Client: Which surface of the target, the Holliday junction resolvase RuvX from Candidatus Peregrinibacteria, does this minibinder cover?
The target is MNILALDIGLRRTGISYGETKSGIVIALDTMQHTTPEELSEQVKIIVKSKKIDHVIIGLPLLPSGLEGEQVSLVKAAAKMIENESGLTPEFLDERYTTKIHFSARGSDPDATAACALLTVWLDRKNAIDI
The starting binder is MSRLERALRRAIRRFARRNGLSEAEEERLRRSIGYIRLGNMYLFLIPDTDPDGRPLSIAAALALGDLLKEAVEEARQ

In silico complex, binder last:
């Protein structure tokens, strides 16, 4: 199973992808994008290149658990991603993710968040031992 | 140096040759790639921009990702 996780922001998106069979997760540093169309085109490239079966998108709920303005932007981007990729994204609540720290340098928060989303999803599928 | 770290160094060298990186750029790339082990998983961070180096296209980052996966698989043998 090949999974893509996205932490979508206004002008930058954190990306990670992984494979359950190999046990290898690749976190890309953030992509800058000007428009949702640009983001969905970049996602389409990744989906095709890595034969992605499943897309996960972080849902940026307010601390209260209510949906704020950022959720609306994320949902609009998710719809474009669905249209371009043919995959229906699964939303994950970002409030339950754990920070991941890489030793090589300070990590980009968006890339770290996308990696955390994928890690939580894999843990739920019992694909990793945390 | 571990078997994995030797395999990763070879993978990064191959990427550098394919993309025309100088030795200094290769070394900065190597230092910017982090990884951790989480259970039976390896998690890698590939930077999109290095303040001292070249930005990576999505295609180049995906190609580097493939080489890193190959390095892990090689080290597991």
């Amino acid at each position: 199973m090949n999974i893509l996780a996205l932490d979508i922001g206004l002008r930058r998106t954190g990306i990670s992808y992984g494979e359950t069979k190999s046990g290898i997760v690749i976190a890309l540093d953030t992509m800058q994008h000007t428009t949702p169309e640009e983001l969905s085109e970049q996602v389409k490239i990744i989906v095709k290149s890595k034969k992605i079966d499943h897309v996960i998108i972080g849902l940026p709920l307010l601390p209260s658990g209510l949906e704020g303005e950022q959720v609306s932007l994320v949902k609009a981007a998710a719809k474009m991603i669905e249209n371009e990729s043919g995959l229906t994204p699964e939303f994950l609540d970002e409030r339950y993710t754990t920070k991941i720290h890489f030793s090589a340098r300070g990590s980009d928060p968006d890339a770290t968040a996308a990696c955390a989303l994928l890690t939580v999803w894999l843990d739920r599928k019992n694909a990793i031992d945390i | 140096m571990s078997r994995l770290e030797r395999a990763l160094r070879r993978a990064i060298r191959r990427f550098a040759r394919r993309n025309g990186l100088s030795e200094a750029e290769e070394e900065r790339l190597r230092r910017s790639i982090g990884y951790i082990r989480l259970g039976n998983m390896y998690l890698f961070l590939i930077p999109d921009t290095d303040p001292d180096g070249r930005p990576l296209s999505i295609a180049a980052a995906l190609a580097l990702g493939d080489l890193l996966k190959e390095a892990v698989e090689e080290a597991r043998q």

Consultant: It covers an exposed strand and the helices and loops beside it. The binder's second strand pairs with the target's backbone from G23 to D29, while its third helix lies over the target's Y17, I24 and K50. Every structure and outcome here is computed by prediction, and none is measured. Each variant is compared with the template, the best design so far.

Client: What is the net effect of Y42→W, I46→Y and L62→I?

Consultant: A large predicted loss, with no reliable placement of the binder. In the template, binder Y42 and I46 pair with the target's strand, and binder L62 rests on target Y17, I46 and K50. Larger rings or altered branching may fit poorly, but no edit is isolated.

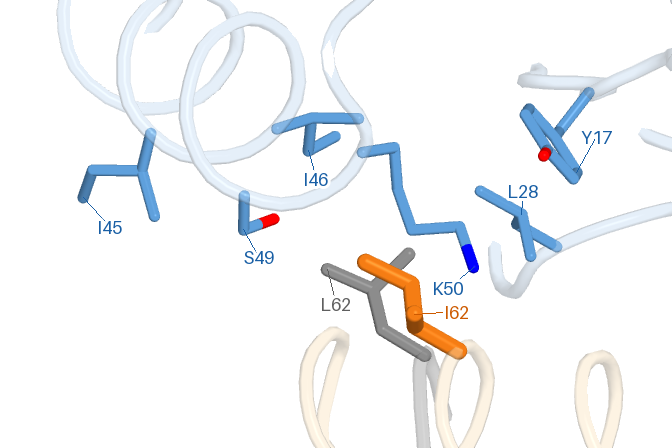
L62→I near target Y17, I46 and K50, with the old side chain gray, the new one orange and target residues blue. Throughout, dashed lines are the polar contacts of just the one model drawn; the text follows the consensus of the predictions, so the two can differ.

Client: Would L62→F with D66→E make the binder better?

Consultant: Probably not; it looks far worse. Binder F62 keeps leucine's packing partners and adds target L28, and E66 retains the salt bridge to target K50. However, binder I46 loses its backbone hydrogen bond to target D29, so the bigger side chains may disturb the strand pairing.

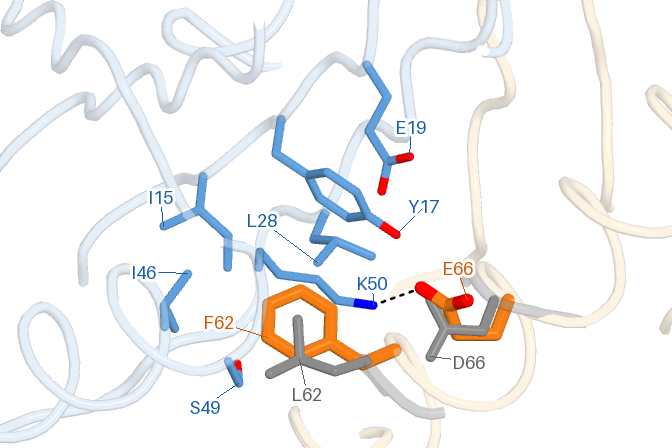
L62→F and D66→E near target Y17, L28 and K50.

Client: True or false: F44→L with L62→Q would cost some predicted binding.

Consultant: True, a great deal is predicted to go, and the pose becomes uncertain. Binder F44 normally covers target I24 and I26. Leucine offers less surface, while glutamine puts a polar amide into the largely greasy site of binder L62. Either could matter.

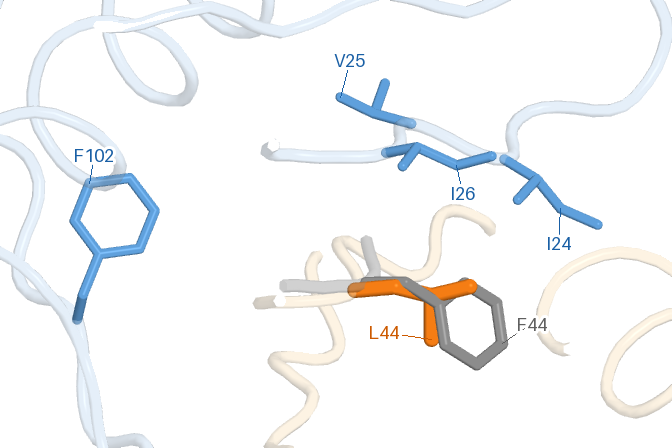
F44→L near target I24, V25 and I26.

Client: What is the net result of S32→Q and I46→S?

Consultant: A large computed loss, without a dependable pose. Binder S32 only grazes target A104 and R105, whereas binder I46 sits against target I26 and L28. Both serine and tyrosine at 46 occur in much poorer variants, suggesting a need for a medium-sized hydrophobic residue.

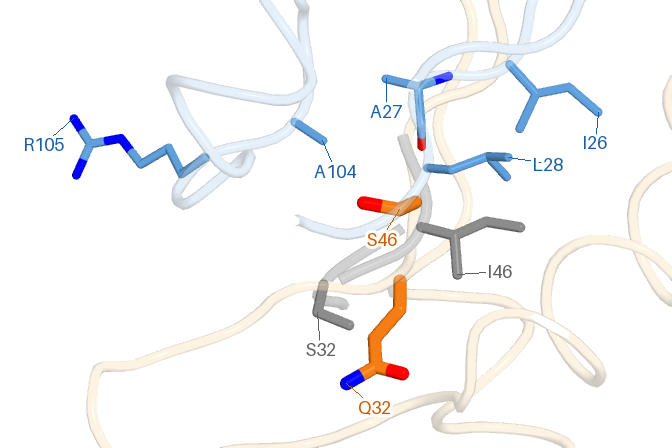
I46→S and S32→Q near target I26, L28, A104 and R105.

Client: Would N40→R with D48→S improve it?

Consultant: Probably, yes, and this becomes the template. Binder D48 lies close to target D29, where the negative charges should repel. Serine removes that charge and hydrogen-bonds to D29. Binder R40, like the asparagine, makes only glancing contact, so serine is the likelier explanation.

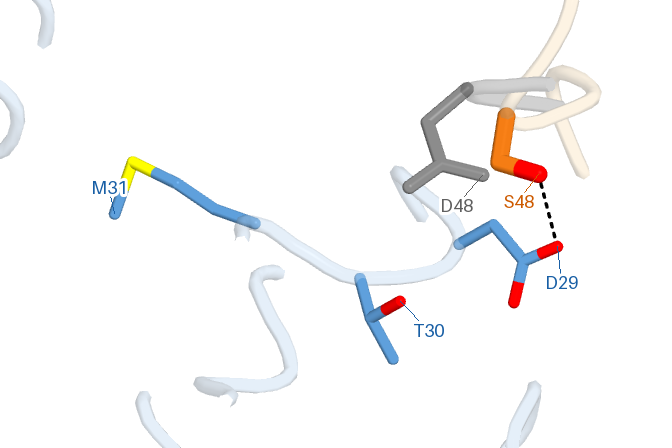
D48→S near target D29, T30 and M31.

Client: True or false: I58→M with G65→Y would weaken predicted binding.

Consultant: True, severely, and the prediction cannot settle on a pose. Binder I58 lies against target M31 in the template, and G65 just brushes target Y17 and I26. Glycine lets a helix approach closely, so a ring there may obstruct it, though methionine could contribute.

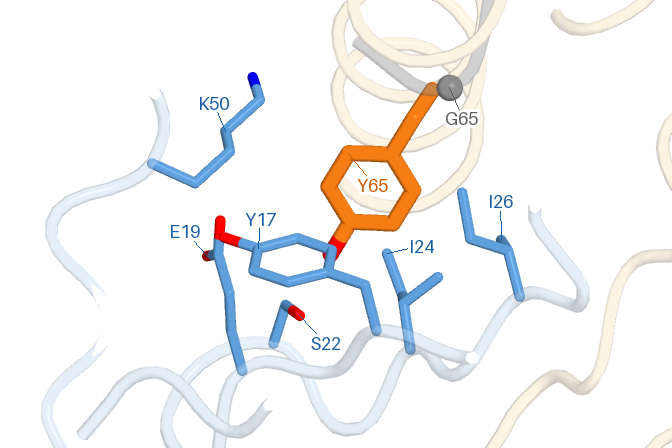
G65→Y near target Y17, I26 and K50.

Client: What do Y35→F, Y42→F and A61→H do overall?

Consultant: No net effect is predicted, so the template stays. Binder F35 still skims target F102, and F42 keeps the backbone bonds to target G23 and V25, so neither hydroxyl seems necessary. Binder H61 gains packing against target L28 while binder I46 loses it, perhaps an even trade.

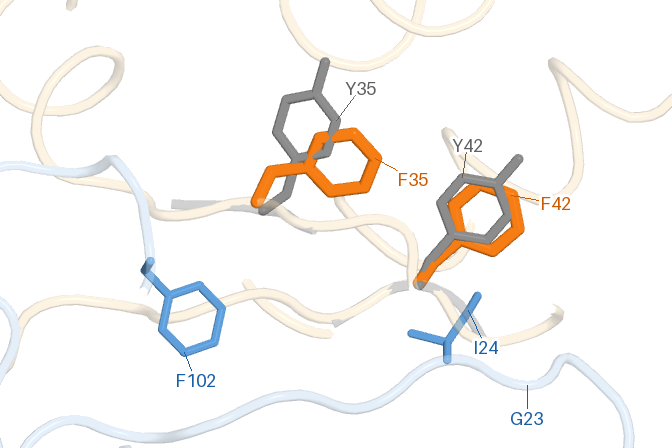
Y42→F and Y35→F near target G23, I24 and F102.

Client: Would R31→I with I33→E help?

Consultant: Probably not; it looks worse. Binder R31 and I33 lightly touch the target loop around A104, and neither replacement keeps a consistent contact. Such faint interactions do not really explain the decline.

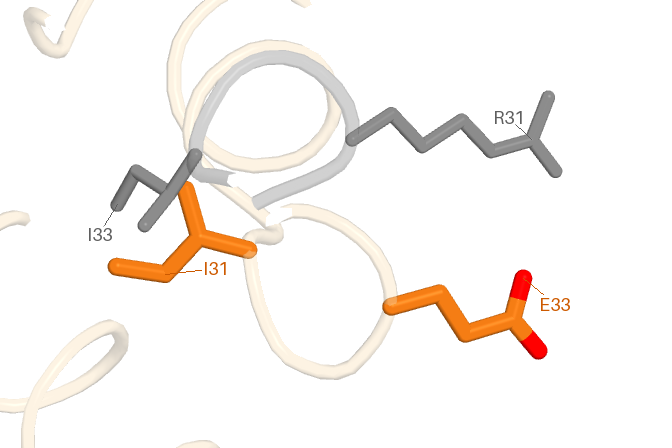
R31→I and I33→E, with the old binder laid onto the new pose and no target residue close enough to draw.

Client: True or false: I33→K with F44→H would sacrifice predicted binding.

Consultant: True, heavily, leaving no trustworthy model of the complex. Binder 33 is peripheral, but histidine at 44 puts a smaller, polar ring where phenylalanine covers target I24 and I26. Together with the leucine variant, this suggests the patch prefers a large hydrophobic ring.

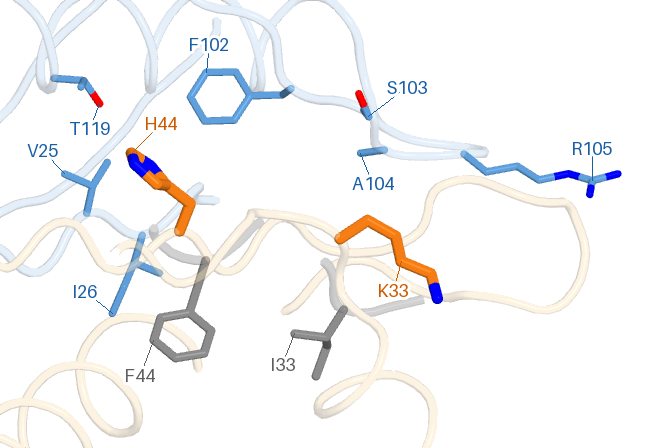
F44→H and I33→K near target V25, I26, F102 and A104.

Client: What is the net effect of I33→V, L38→R and A61→F?

Consultant: A predicted gain, and all three enter the template. Binder L38 hardly reaches target T119, whereas arginine hydrogen-bonds to it and forms a salt bridge with target D123. Binder A61 only grazes target L28, but phenylalanine spreads across Y17, I26, A27 and L28. Binder V33 remains marginal. The charge pair and the added packing could both help.

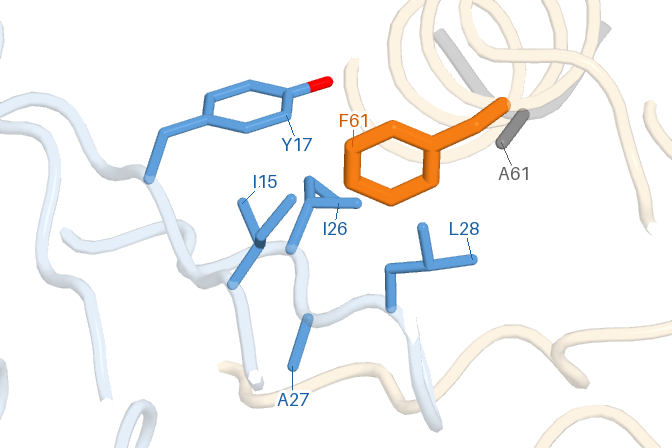
A61→F near target Y17, I26, A27 and L28.

Client: Would G34→H with P47→Q make a better binder?

Consultant: Probably not; it looks unchanged, and neither is kept. Binder H34 leans on target F102 and A104, which glycine scarcely touches, while Q47 stays as peripheral as proline. Binder I46 swaps target I26 for L28, so gains and losses may cancel.

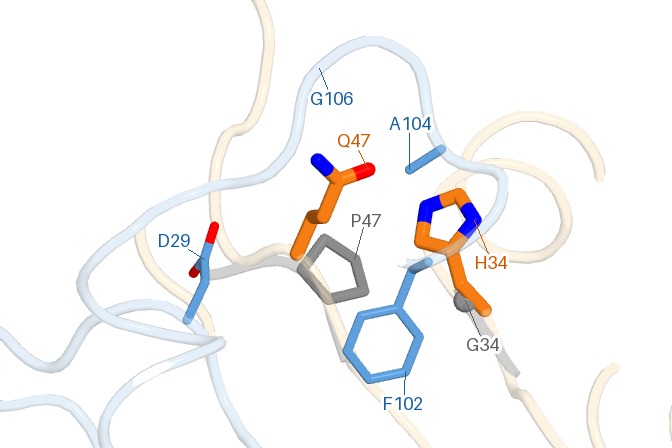
G34→H and P47→Q near target D29, F102 and A104.

Client: True or false: L62→E, K69→W and R76→Q would reduce predicted binding.

Consultant: True, sharply, and the binder's position is left unresolved. Glutamate brings charge into binder L62's packing site, and tryptophan cannot make binder K69's salt bridge to target E19. Binder R76, which bonds to target S22's backbone in the starting design, is also shortened. Their effects cannot be separated.

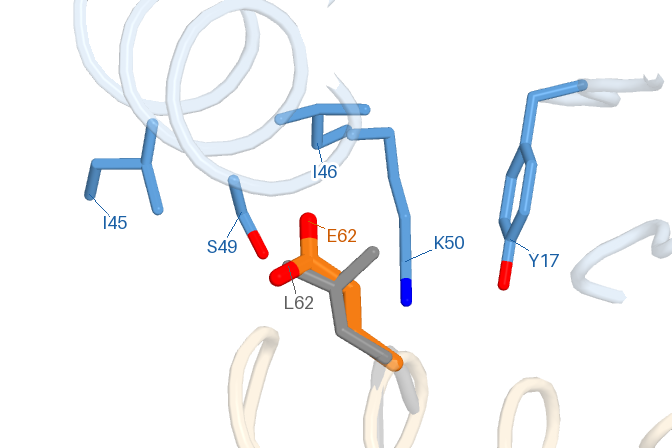
L62→E, laid onto the earlier design's pose, near target Y17, I46 and K50.

Client: Where do R40→F, L45→D and K69→R leave us?

Consultant: With a large predicted loss and no credible pose. In the template, binder R40 touches target I130, and L45 nestles among target A27, D29, F102 and S107. Arginine at 69 preserves the charge, so I suspect the aspartate more, as it puts an acid beside D29 and a hydrophobic ring.

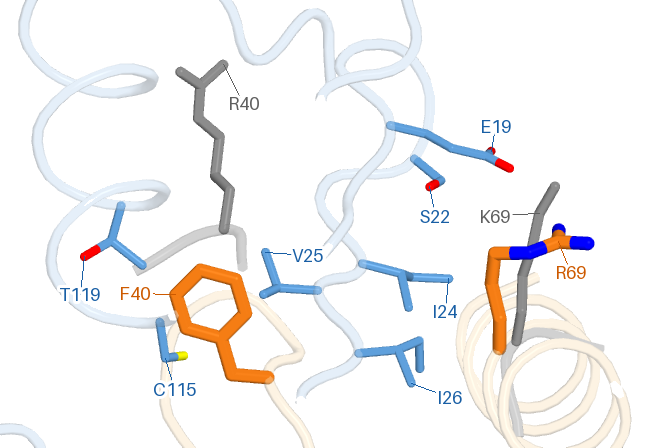
R40→F and K69→R, laid onto the earlier design's pose, near target E19, S22 and I24.

Client: Would L45→D with L62→F be an improvement?

Consultant: Probably not; it looks far worse. Binder D45 hydrogen-bonds to target S107 but gives up leucine's contacts with A27 and D29. Binder F62 again adds target L28, and binder I46 again loses its backbone bond to D29. That recurrence points to the ring disturbing the pairing, although the aspartate may also hurt.

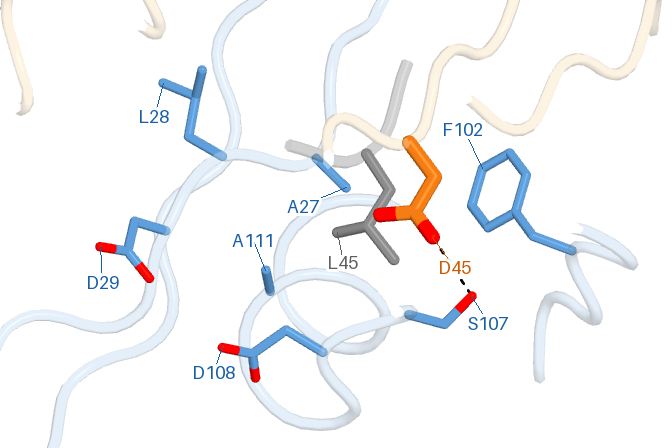
L45→D near target A27, D29, F102 and S107.

Client: True or false: M41→R with G65→F would cost predicted binding.

Consultant: True, the predicted cost is large. Binder R41 gains a salt bridge to target D123 but loses methionine's packing on T119 and I128. Binder F65 presses on target Y17, I26 and K50, while binder F44 loses target I24 and F61 loses Y17. As with tyrosine at 65, the ring may crowd out its neighbours.

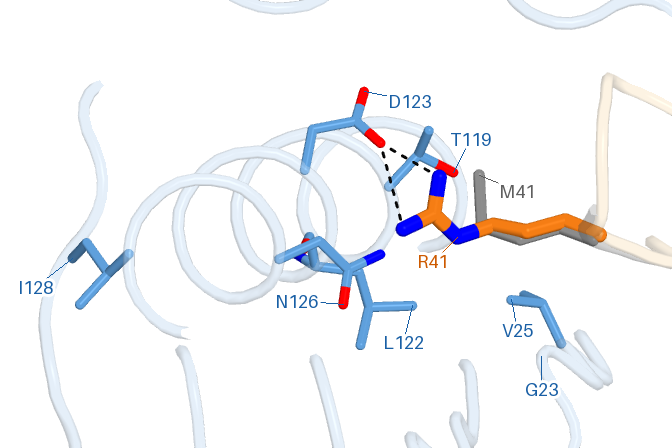
M41→R near target T119, L122, D123 and I128.

Client: What is the net result of I36→M and F61→K?

Consultant: A computed gain, and both join the template. Binder M36 contacts target F102 just as isoleucine does. Binder K61 gives up the ring's hold on target Y17, I26 and A27, but stays against L28 and forms a salt bridge with D29. Binder R31 also gains a backbone bond to target R105. Matching D29's charge plausibly helps, though lysine is not tested alone.

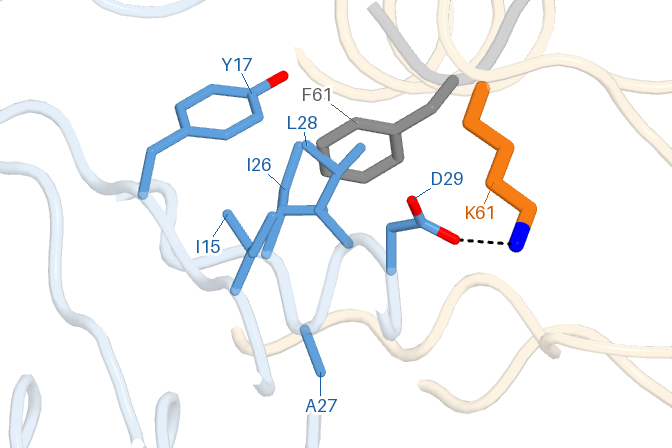
F61→K near target Y17, L28 and D29.

Client: Would M41→Q with L62→T make it better?

Consultant: Probably not; it looks worse. Binder Q41 hydrogen-bonds to target T119 and D123 but loses methionine's contact with V25 and I128. The shorter binder T62 keeps target K50 and loses L28. As with arginine at 41, polar bonds seem not to repay lost hydrophobic packing.

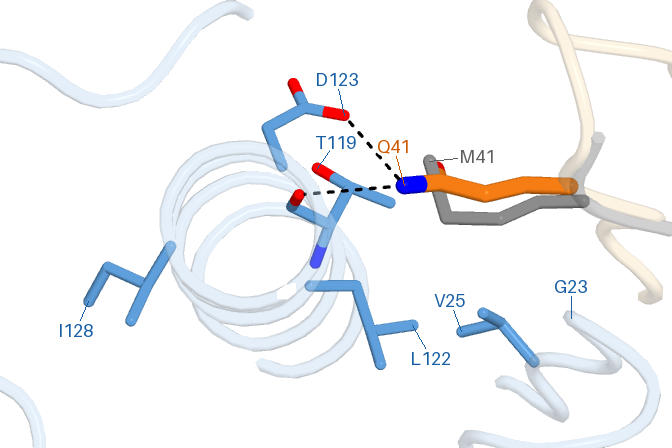
M41→Q near target V25, T119, D123 and I128.

Client: Which design comes out best?

Consultant: The template carrying I33→V, I36→M, L38→R, N40→R, D48→S and A61→K. It is predicted to bind far better than the start, with a confidently modelled interface.
Its sequence is MSRLERALRRAIRRFARRNGLSEAEEERLRRSVGYMRRGRMYLFLIPSTDPDGRPLSIAAKLALGDLLKEAVEEARQ

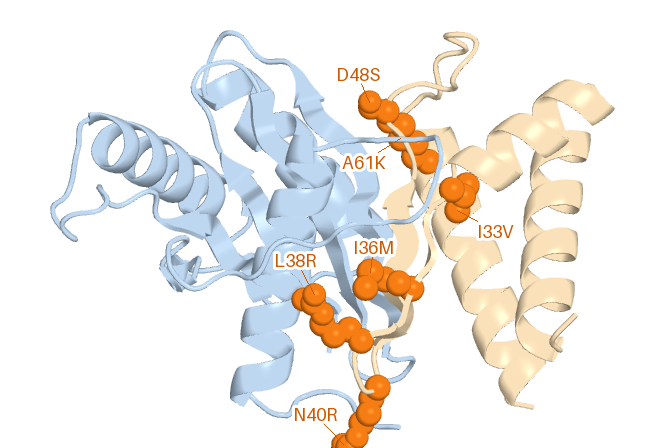
The final complex, with the target pale blue, the binder pale orange and side chains that differ from the start as orange spheres.

Client: So what does this target want from a binder?

Consultant: The predictions favor a strand pairing through binder 42, 44 and 46 with target G23, V25 and A27, with hydrophobic side chains on both faces. On one face, binder F44 and I46 cover target I24 and I26. On the other, binder M41 meets target V25, L122 and I128, while L43 and L45 meet F102. Binder 42 tolerates tyrosine or phenylalanine.

On the helix, they favor glycine at binder 65 and leucine at 62, where every replacement occurs in a poorer variant. Around that core they favor polar partners: binder K61 for target D29, D66 for K50, K69 for E19 and R38 for T119, with a neutral serine at 48.

They disfavor acids near target D29, rings at binder 62 or 65, and polar replacements at binder 41, 44, 45 or 46, even those that add hydrogen bonds. Since every variant combines edits, these preferences remain inferences.